# A helical minibinder on the surface of YkuV

The starting design was a 94-residue minibinder that rested its third and fourth helices against a loop-rich face of the bacterial thiol-disulfide oxidoreductase YkuV. All structures and binding effects described here were computed rather than measured.

Target sequence: MPMRVGTSFPGLEGATQWIGVETAPQLSIGQPILIHFWAVSCHICHETMSEVIRYRDMYVPQGLQLISVHMPRYEADTELQKVFEDIQTYGMTQTIAVDNMHKVAELYQNEFVPAYFLFDREGNLKFRAAGDKGLQNVGKKLEELFA

Starting binder: ETERALMLRIFRIAKARYPDFSVSEETFRRQLEPKPFRYYLSVQLKRVRLELLAAFGEVSEEAFLALAAERIKRAAENRAALIEAGELSPRDDD

This is the structural model for those sequences.
């Protein structure tokens, strides 16, 4: 079953590796957390990336903790060079988890990309979205959290 | 045995093991058509093998099939529920 609103932040244990940090980051309860799943083979993920970046630029300075998690959809997606190419192409300066064994994704019961999990300042899931239409609703929830 | 045939065999074990498992074999066969879902399941099966190896030093067939049956049941149910709710299209290899 999909993760339910109100579920406690399950963490980020199990990532294959981290980019931008040496180990799994210690996230603060008390500030919102946005977990963003994507794959390099995912056309919709690429089409929505500029809006994810815009939310990063708008809300991370206000305390939002953004993690992007690469969740491969094919064996070829596990090639780390492809992940670096996406990072460079889209200016993904946020912290990146590489999740080649889908261990992080399983904490969120997430099976596809793109997907978004927004946690409030109490560490509880406020909103979950997936697919081609979800990101605009994430934006509205971010406005609520930082209003 | 191909990985697809293995997944179908595990699905049938799950149907026998879990009376409440409502996903039909016909539905599961359709779920296996998109490559991303097959890949997702292949990673799940690999993880079961690695977990058993780490816990017990070996991968017994009986333990593998039991854990894999639970994983396939959960994945098939979740995918069916998301499609029914309109949150996921049956086509997701874009």
């Amino acid at each position: 079953m999909p993760m339910r609103v109100g579920t406690s932040f399950p963490g980020l244990e199990g990532a294959t590796q981290w980019i931008g940090v040496e180990t799994a980051p210690q996230l603060s309860i008390g500030q919102p957390i946005l977990i963003h799943f994507w794959a390099v083979s995912c056309h919709i993920c690429h089409e929505t990336m500029s809006e994810v970046i815009r939310y990063r630029d708008m809300y991370v300075p206000q305390g939002l903790q953004l993690i992007s998690v690469h969740m491969p959809r094919y064996e070829a997606d596990t090639e780390l060079q492809k992940v670096f190419e996406d990072i460079q192409t889209y200016g993904m300066t946020q912290t990146i988890a590489v999740d080649n064994m889908h261990k992080v994704a399983e904490l969120y019961q997430n099976e596809f990309v793109p997907a978004y999990f927004l946690f409030d300042r109490e560490g509880n899931l406020k909103f979950r979205a997936a697919g081609d239409k979800g990101l605009q609703n994430v934006g509205k929830k971010l406005e609520e959290l930082f209003a | 045995e191909t990985e697809r045939a293995l997944m179908l065999r595990i699905f049938r074990i799950a149907k026998a093991r879990y009376p409440d498992f409502s996903v039909s074999e016909e539905t599961f066969r359709r779920q296996l058509e998109p490559k991303p879902f097959r890949y997702y399941l292949s990673v799940q099966l690999k993880r079961v093998r690695l977990e058993l190896l780490a816990a017990f030093g070996e991968v017994s067939e009986e333990a593998f099939l039991a854990l894999a049956a639970e994983r396939i049941k959960r994945a098939a149910e979740n995918r069916a529920a998301l499609i029914e709710a309109g949150e996921l299209s049956p086509r997701d290899d874009d």

On binder helix 3, Lys35, Pro36 and Tyr39 covered the target loop from Pro72 to Glu75, while Val43, Lys46 and Arg47 gathered around target Met101. Arg47 also paired with target Glu106. On helix 4, Asn78 hydrogen-bonded to target Glu111, and Leu82 lay against target Pro2 and Phe112. In the binder's tail, Glu87 formed a salt bridge with target Arg128.

Each design below was made from, and compared with, the best so far, called the baseline.

## 1. p.Gln31Tyr, p.Tyr39Phe and p.Ala85Glu

Predicted binding was stronger with these replacements, and all three entered the baseline. Phe39 gave up a hydrogen bond to target Glu75 but kept the ring's packing. Glu85 added a salt bridge with target Arg128, and binder Asn78 gained a hydrogen bond to the backbone of target Gln109. Position 31 stayed off the interface. The new polar contacts may have helped, although no replacement was tested alone.

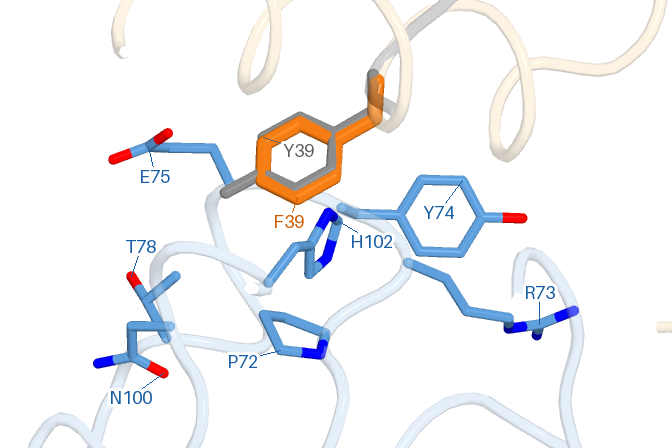
The p.Tyr39Phe site beside target Pro72 to Glu75 and His102, with the old side chain gray, the new one orange and target residues blue. Throughout, dashed lines are the polar contacts of just the one model drawn; some don't hold up in repeat predictions, and the text doesn't count them.

## 2. p.Phe39Tyr, p.Leu50Trp and p.Asn78Trp

This design was predicted to bind far more weakly. Tyr39 packed as phenylalanine had, and position 50 still only grazed target Met101. Trp78 bonded to the backbone of target Met1 but lost asparagine's hydrogen bonds to target Gln109 and Glu111, the likeliest source of the decline.

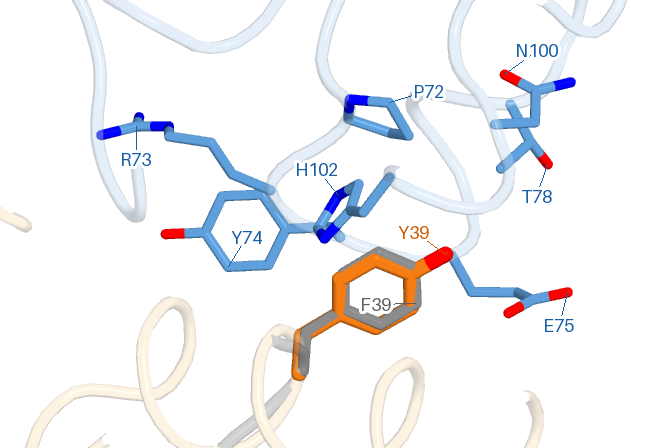
The p.Phe39Tyr replacement among target Pro72, Tyr74, Glu75 and His102.

## 3. p.Glu85Tyr and p.Glu87Asn

The pair weakened predicted binding. Tyr85 exchanged the salt bridge with target Arg128 for packing against target Pro2, while position 87 remained marginal. Removing two negative charges near an arginine plausibly cost more than the ring returned.

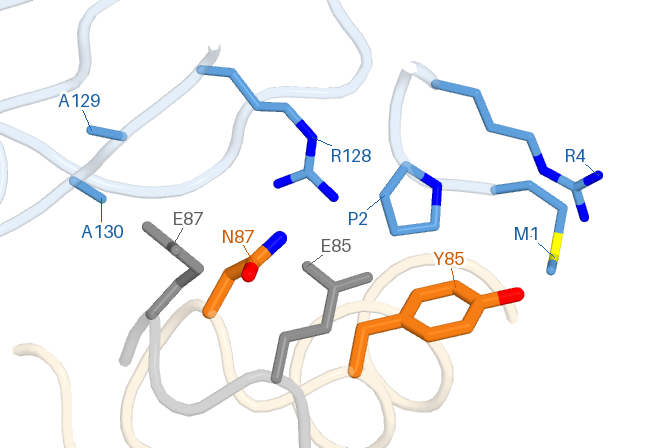
The p.Glu85Tyr and p.Glu87Asn replacements near target Pro2, Arg4 and Arg128.

## 4. p.Lys35Asp, p.Lys46Glu, p.Leu82Ala and p.Glu87Leu

Modelled binding was much weaker. Despite their reversed charges, positions 35 and 46 stayed against target Tyr74 and Met101. The small Ala82 reached target Phe112 but no longer Pro2, and Leu87 found no lasting partner. Binder Asn78 and Ala81 also lost their hold on the target's N-terminus, suggesting that helix 4 had loosened.

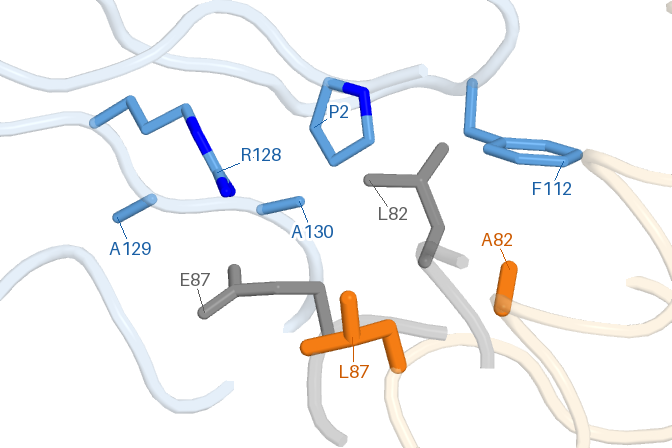
The p.Leu82Ala and p.Glu87Leu replacements with target Pro2, Phe112 and Arg128.

## 5. p.Arg47Val and p.Arg79Phe

Predicted binding became far weaker, and the binder could not be placed reliably. In the baseline, Arg47 had lain along target Met101 and Lys103, bonded to the His102 backbone and paired with Glu106, whereas Arg79 merely brushed target Glu111. Valine has neither the reach nor the charge of arginine, making position 47 the stronger suspect.

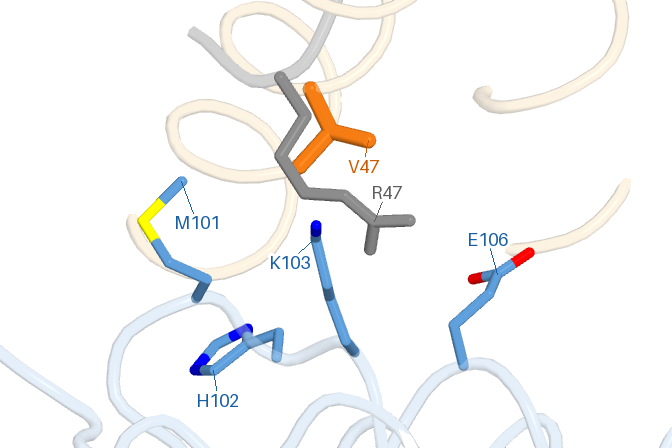
The p.Arg47Val site with target Met101, His102, Lys103 and Glu106.

## 6. p.Phe37Leu, p.Lys46Leu and p.Glu85Asp

These replacements gave much weaker predicted binding in a different pose. Position 46 left target Met101 for the patch around Pro72 and Tyr74, previously occupied by binder Phe39. The shorter Asp85 made no salt bridge with target Arg128, and position 37 lost its faint contact with target Glu111. The contacts did not reveal which replacement drove the shift.

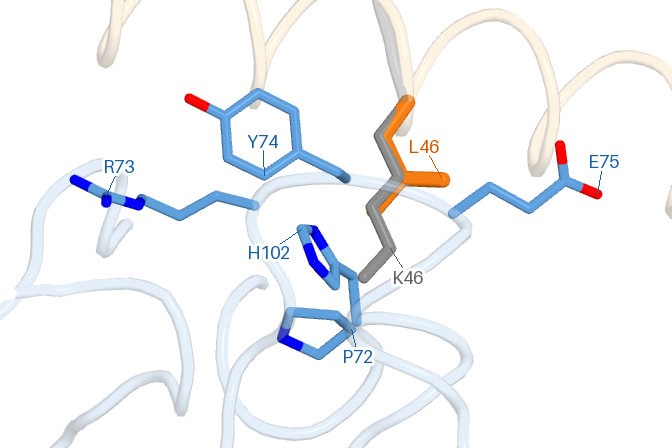
The p.Lys46Leu replacement near target Pro72 to Glu75 and His102, with the old binder laid onto the new pose.

## 7. p.Pro36Gly and p.Val43Tyr

Computed binding was far weaker, with no dependable pose. Pro36 had rested on target Arg73 and Tyr74, and Val43 on target Met101 and His102. Glycine removes packing surface and adds flexibility, while tyrosine may have been too large for valine's space; either could have been responsible.

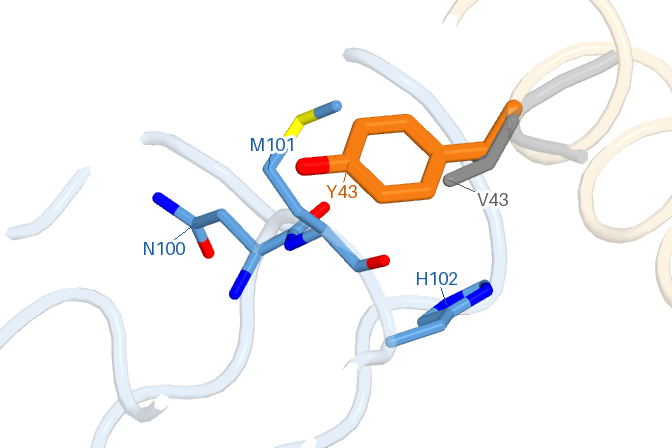
The p.Val43Tyr replacement beside target Asn100, Met101 and His102, with the variant laid onto the baseline pose.

## 8. p.Lys46Met, p.Arg47His and p.Asp94Asn

Much weaker binding was predicted. Met46 preserved the contact with target Met101, and His47 bonded to that residue's backbone but did not pair with target Glu106. Asn94 traded a salt bridge with target Arg73 for a backbone hydrogen bond and lost its bond to target Tyr74. A new bridge from binder Arg79 to target Glu111 apparently could not offset these losses.

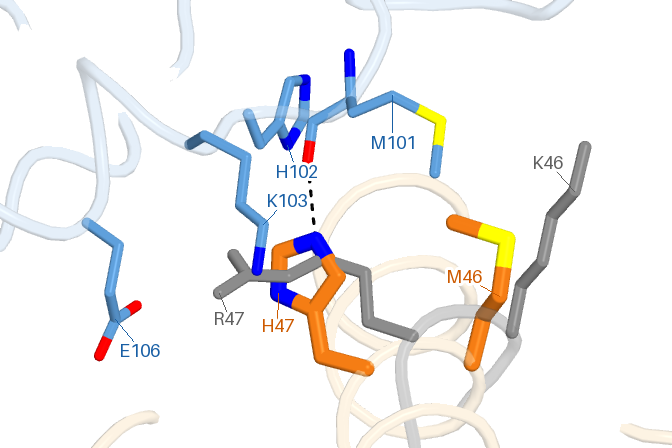
The p.Lys46Met and p.Arg47His replacements with target Met101 to Lys103 and Glu106.

## 9. p.Tyr40His and p.Asn78Phe

Together these made predicted binding far weaker. His40 hydrogen-bonded to target His102 but lost tyrosine's packing against target Met71 and Glu111. Phe78 touched target Gln109 and Glu111, yet its ring could not reproduce the amide's hydrogen bonds. Binder Glu85 also parted from target Arg128. As in design 2, aromatic bulk seemed a poor substitute for Asn78.

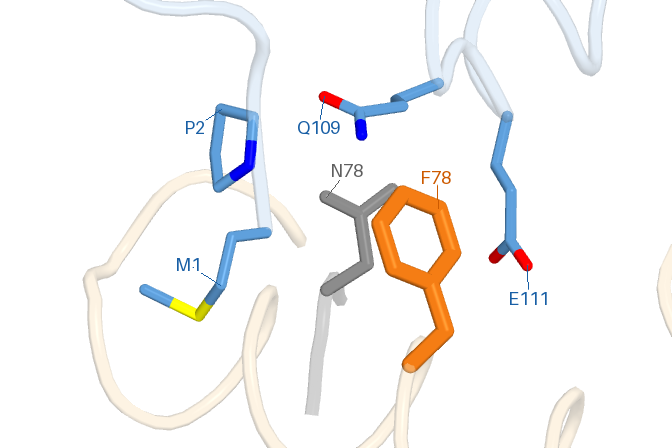
The p.Asn78Phe replacement among target Met1, Pro2, Gln109 and Glu111.

## 10. p.Phe39Trp, p.Arg47Glu, p.Arg79Val and p.Leu82Phe

The prediction was for far weaker binding, and no trustworthy pose emerged. In the baseline arrangement, Glu47 would have faced the like charge of target Glu106. Larger rings at 39 and 82 might also have crowded the target's Tyr74 loop and Phe112, but these effects could not be separated.

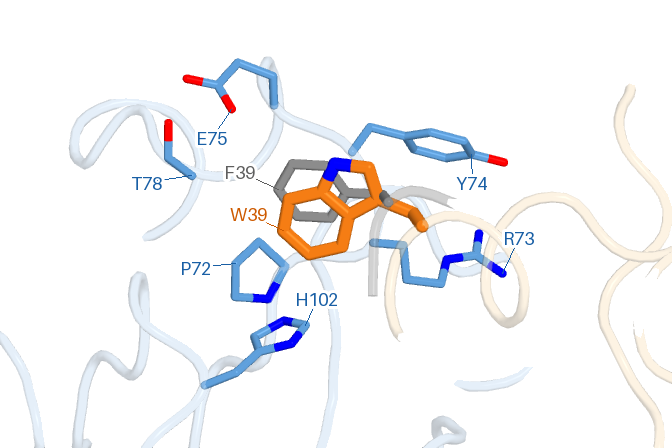
The p.Phe39Trp site with target Pro72 to Glu75 and His102.

## 11. p.Lys35Glu and p.Phe37Arg

Predicted binding was weaker. Glu35 still lay against target Tyr74, and Arg37 turned a glancing contact with target Glu111 into a salt bridge. The contacts therefore did not explain the decline.

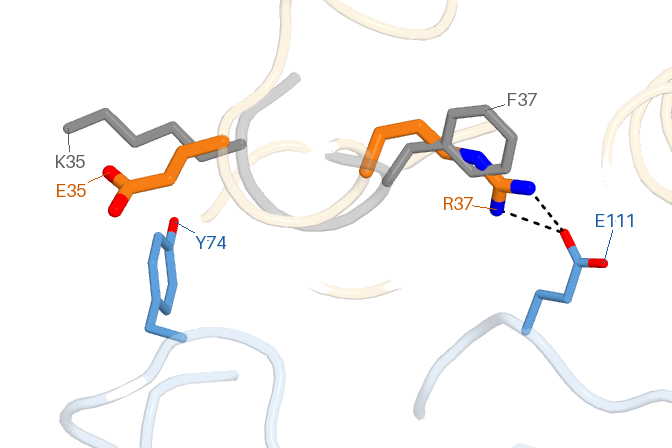
The p.Lys35Glu and p.Phe37Arg replacements with target Tyr74 and Glu111.

## 12. p.Val43Ser, p.Phe56Asp and p.Leu82Asp

This combination greatly weakened modelled binding. Ser43 bonded to target His102 but let go of Met101. Asp82 left target Pro2 and Phe112 to pair with Arg128, and binder Asn78 lost its hydrogen bonds. Polar contacts apparently compensated poorly for nonpolar packing. Position 56 lay outside the interface, although an aspartate there might have disturbed the fold.

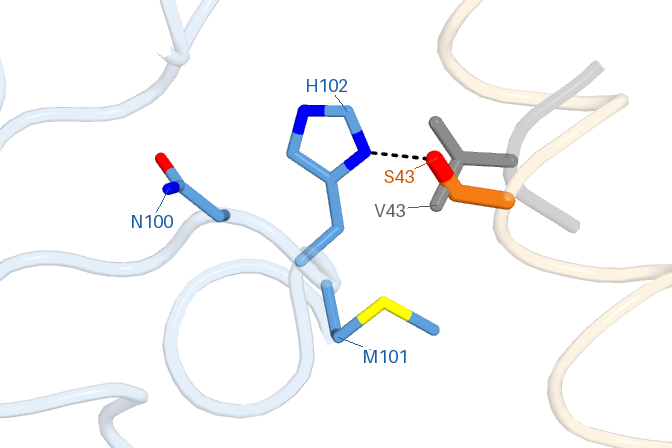
The p.Val43Ser replacement beside target Asn100, Met101 and His102.

## 13. p.Leu88Tyr and p.Arg91Asp

Stronger binding was predicted, and both replacements joined the baseline. Tyr88 kept leucine's contact with target Phe112, now with an aromatic ring. Asp91 lightly touched target Arg73, where arginine had made no stable contact and might have been repelled. Elsewhere, binder Arg47 bonded to the backbone of target Met101, and binder Arg79 paired with target Glu111, so the benefit may have been partly indirect.

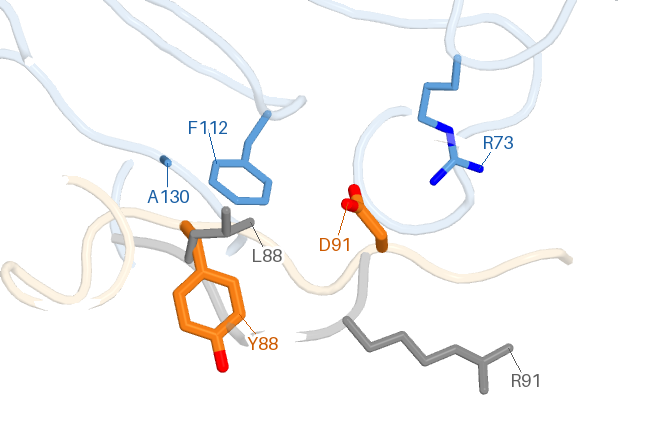
The p.Leu88Tyr and p.Arg91Asp replacements near target Arg73, Phe112 and Ala130, with the old binder laid onto the new pose.

## 14. p.Phe39Lys, p.Glu77Asp, p.Leu82Phe and p.Glu87Asp

Against the new baseline, predicted binding was far weaker and the pose uncertain. Lys39 put a flexible, charged chain where a ring had packed between the target's Tyr74 loop and His102, a plausible cause. The other replacements altered a faint contact with target Met1, the packing at Phe112 and the salt bridge with Arg128, and could have contributed.

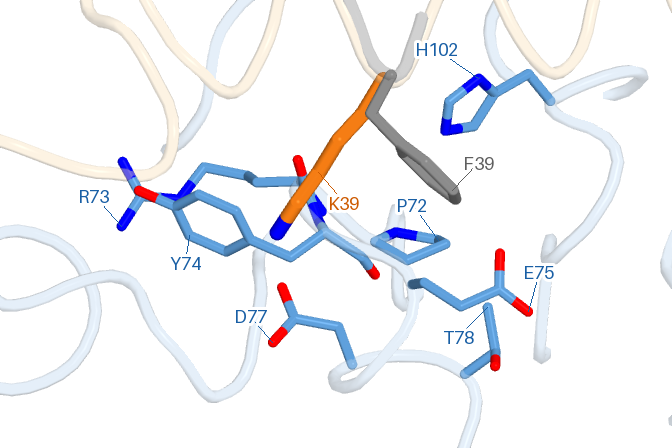
The p.Phe39Lys replacement near target Pro72 to Glu75 and His102, with the variant laid onto the baseline pose.

## 15. p.Val43Leu, p.Gln44Leu, p.Ile72Val and p.Glu87Leu

These replacements strengthened predicted binding and were kept. Leu43 held target Met101 and His102 with a larger aliphatic side chain. Leu87 exchanged a salt bridge for packing against target Arg128 and Ala129, while Leu44 and Val72 made no lasting target contact. Better nonpolar fit may have outweighed the losses, which included the bridge from binder Arg74 to target Glu106. Leu87 had found no partner in design 4, so its role probably depended on context.

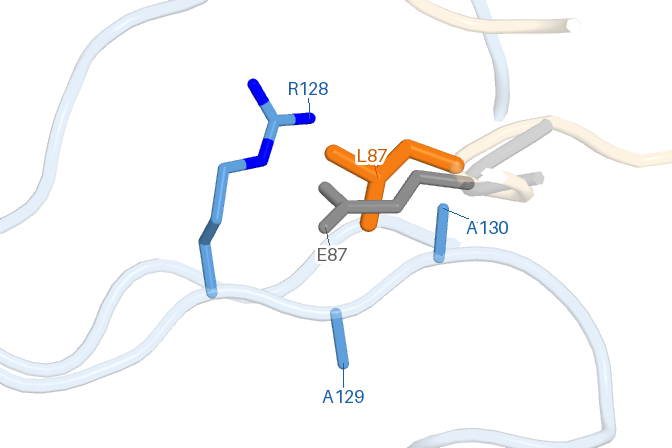
The p.Glu87Leu replacement beside target Arg128, Ala129 and Ala130.

## The resulting binder

Design 15 was the best overall, combining its own replacements with those of designs 1 and 13. Its predicted binding was far stronger than that of the starting design, and its interface was modelled with confidence.

Final binder: ETERALMLRIFRIAKARYPDFSVSEETFRRYLEPKPFRFYLSLLLKRVRLELLAAFGEVSEEAFLALAAERVKRAAENRAALIEEGLYSPDDDD

Binder Glu85 now paired with target Arg4, and the tail ran across target Val113, Ile44 and Cys42 to Arg73 and Tyr74.

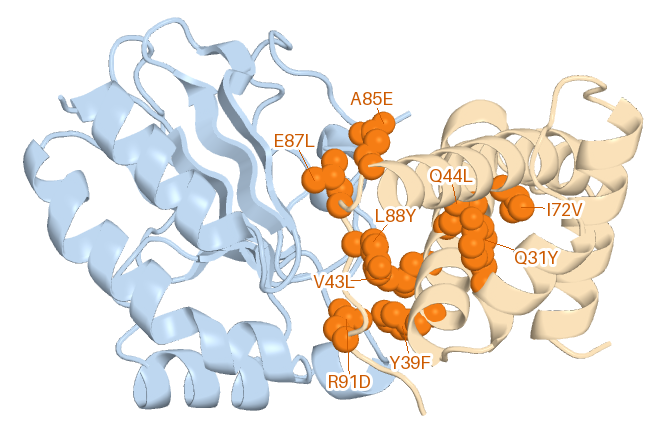
The final complex, with the target pale blue, the binder pale orange and side chains that differ from the start as orange spheres.

## What YkuV asked of a binder

Because replacements always came in groups, the preferences at single positions were inferred. On helix 3, the predictions favored phenylalanine at 39 against the target's Tyr74 loop, flanked by Pro36 and Tyr40, a medium aliphatic residue at 43 against target Met101 and His102, and arginine at 47 for target Glu106. On helix 4, they favored asparagine at 78 for target Gln109 and Glu111, leucine at 82 against target Pro2 and Phe112, and glutamate at 85 near the target's arginines. In the tail, they favored packing side chains at 87 and 88 and acidic ones near target Arg73.

The predictions disfavored designs that removed Arg47, put aromatic rings at 78, replaced Leu82, or brought polar or oversized side chains into the packing sites at 39 and 43. A new salt bridge was not enough to ensure stronger predicted binding.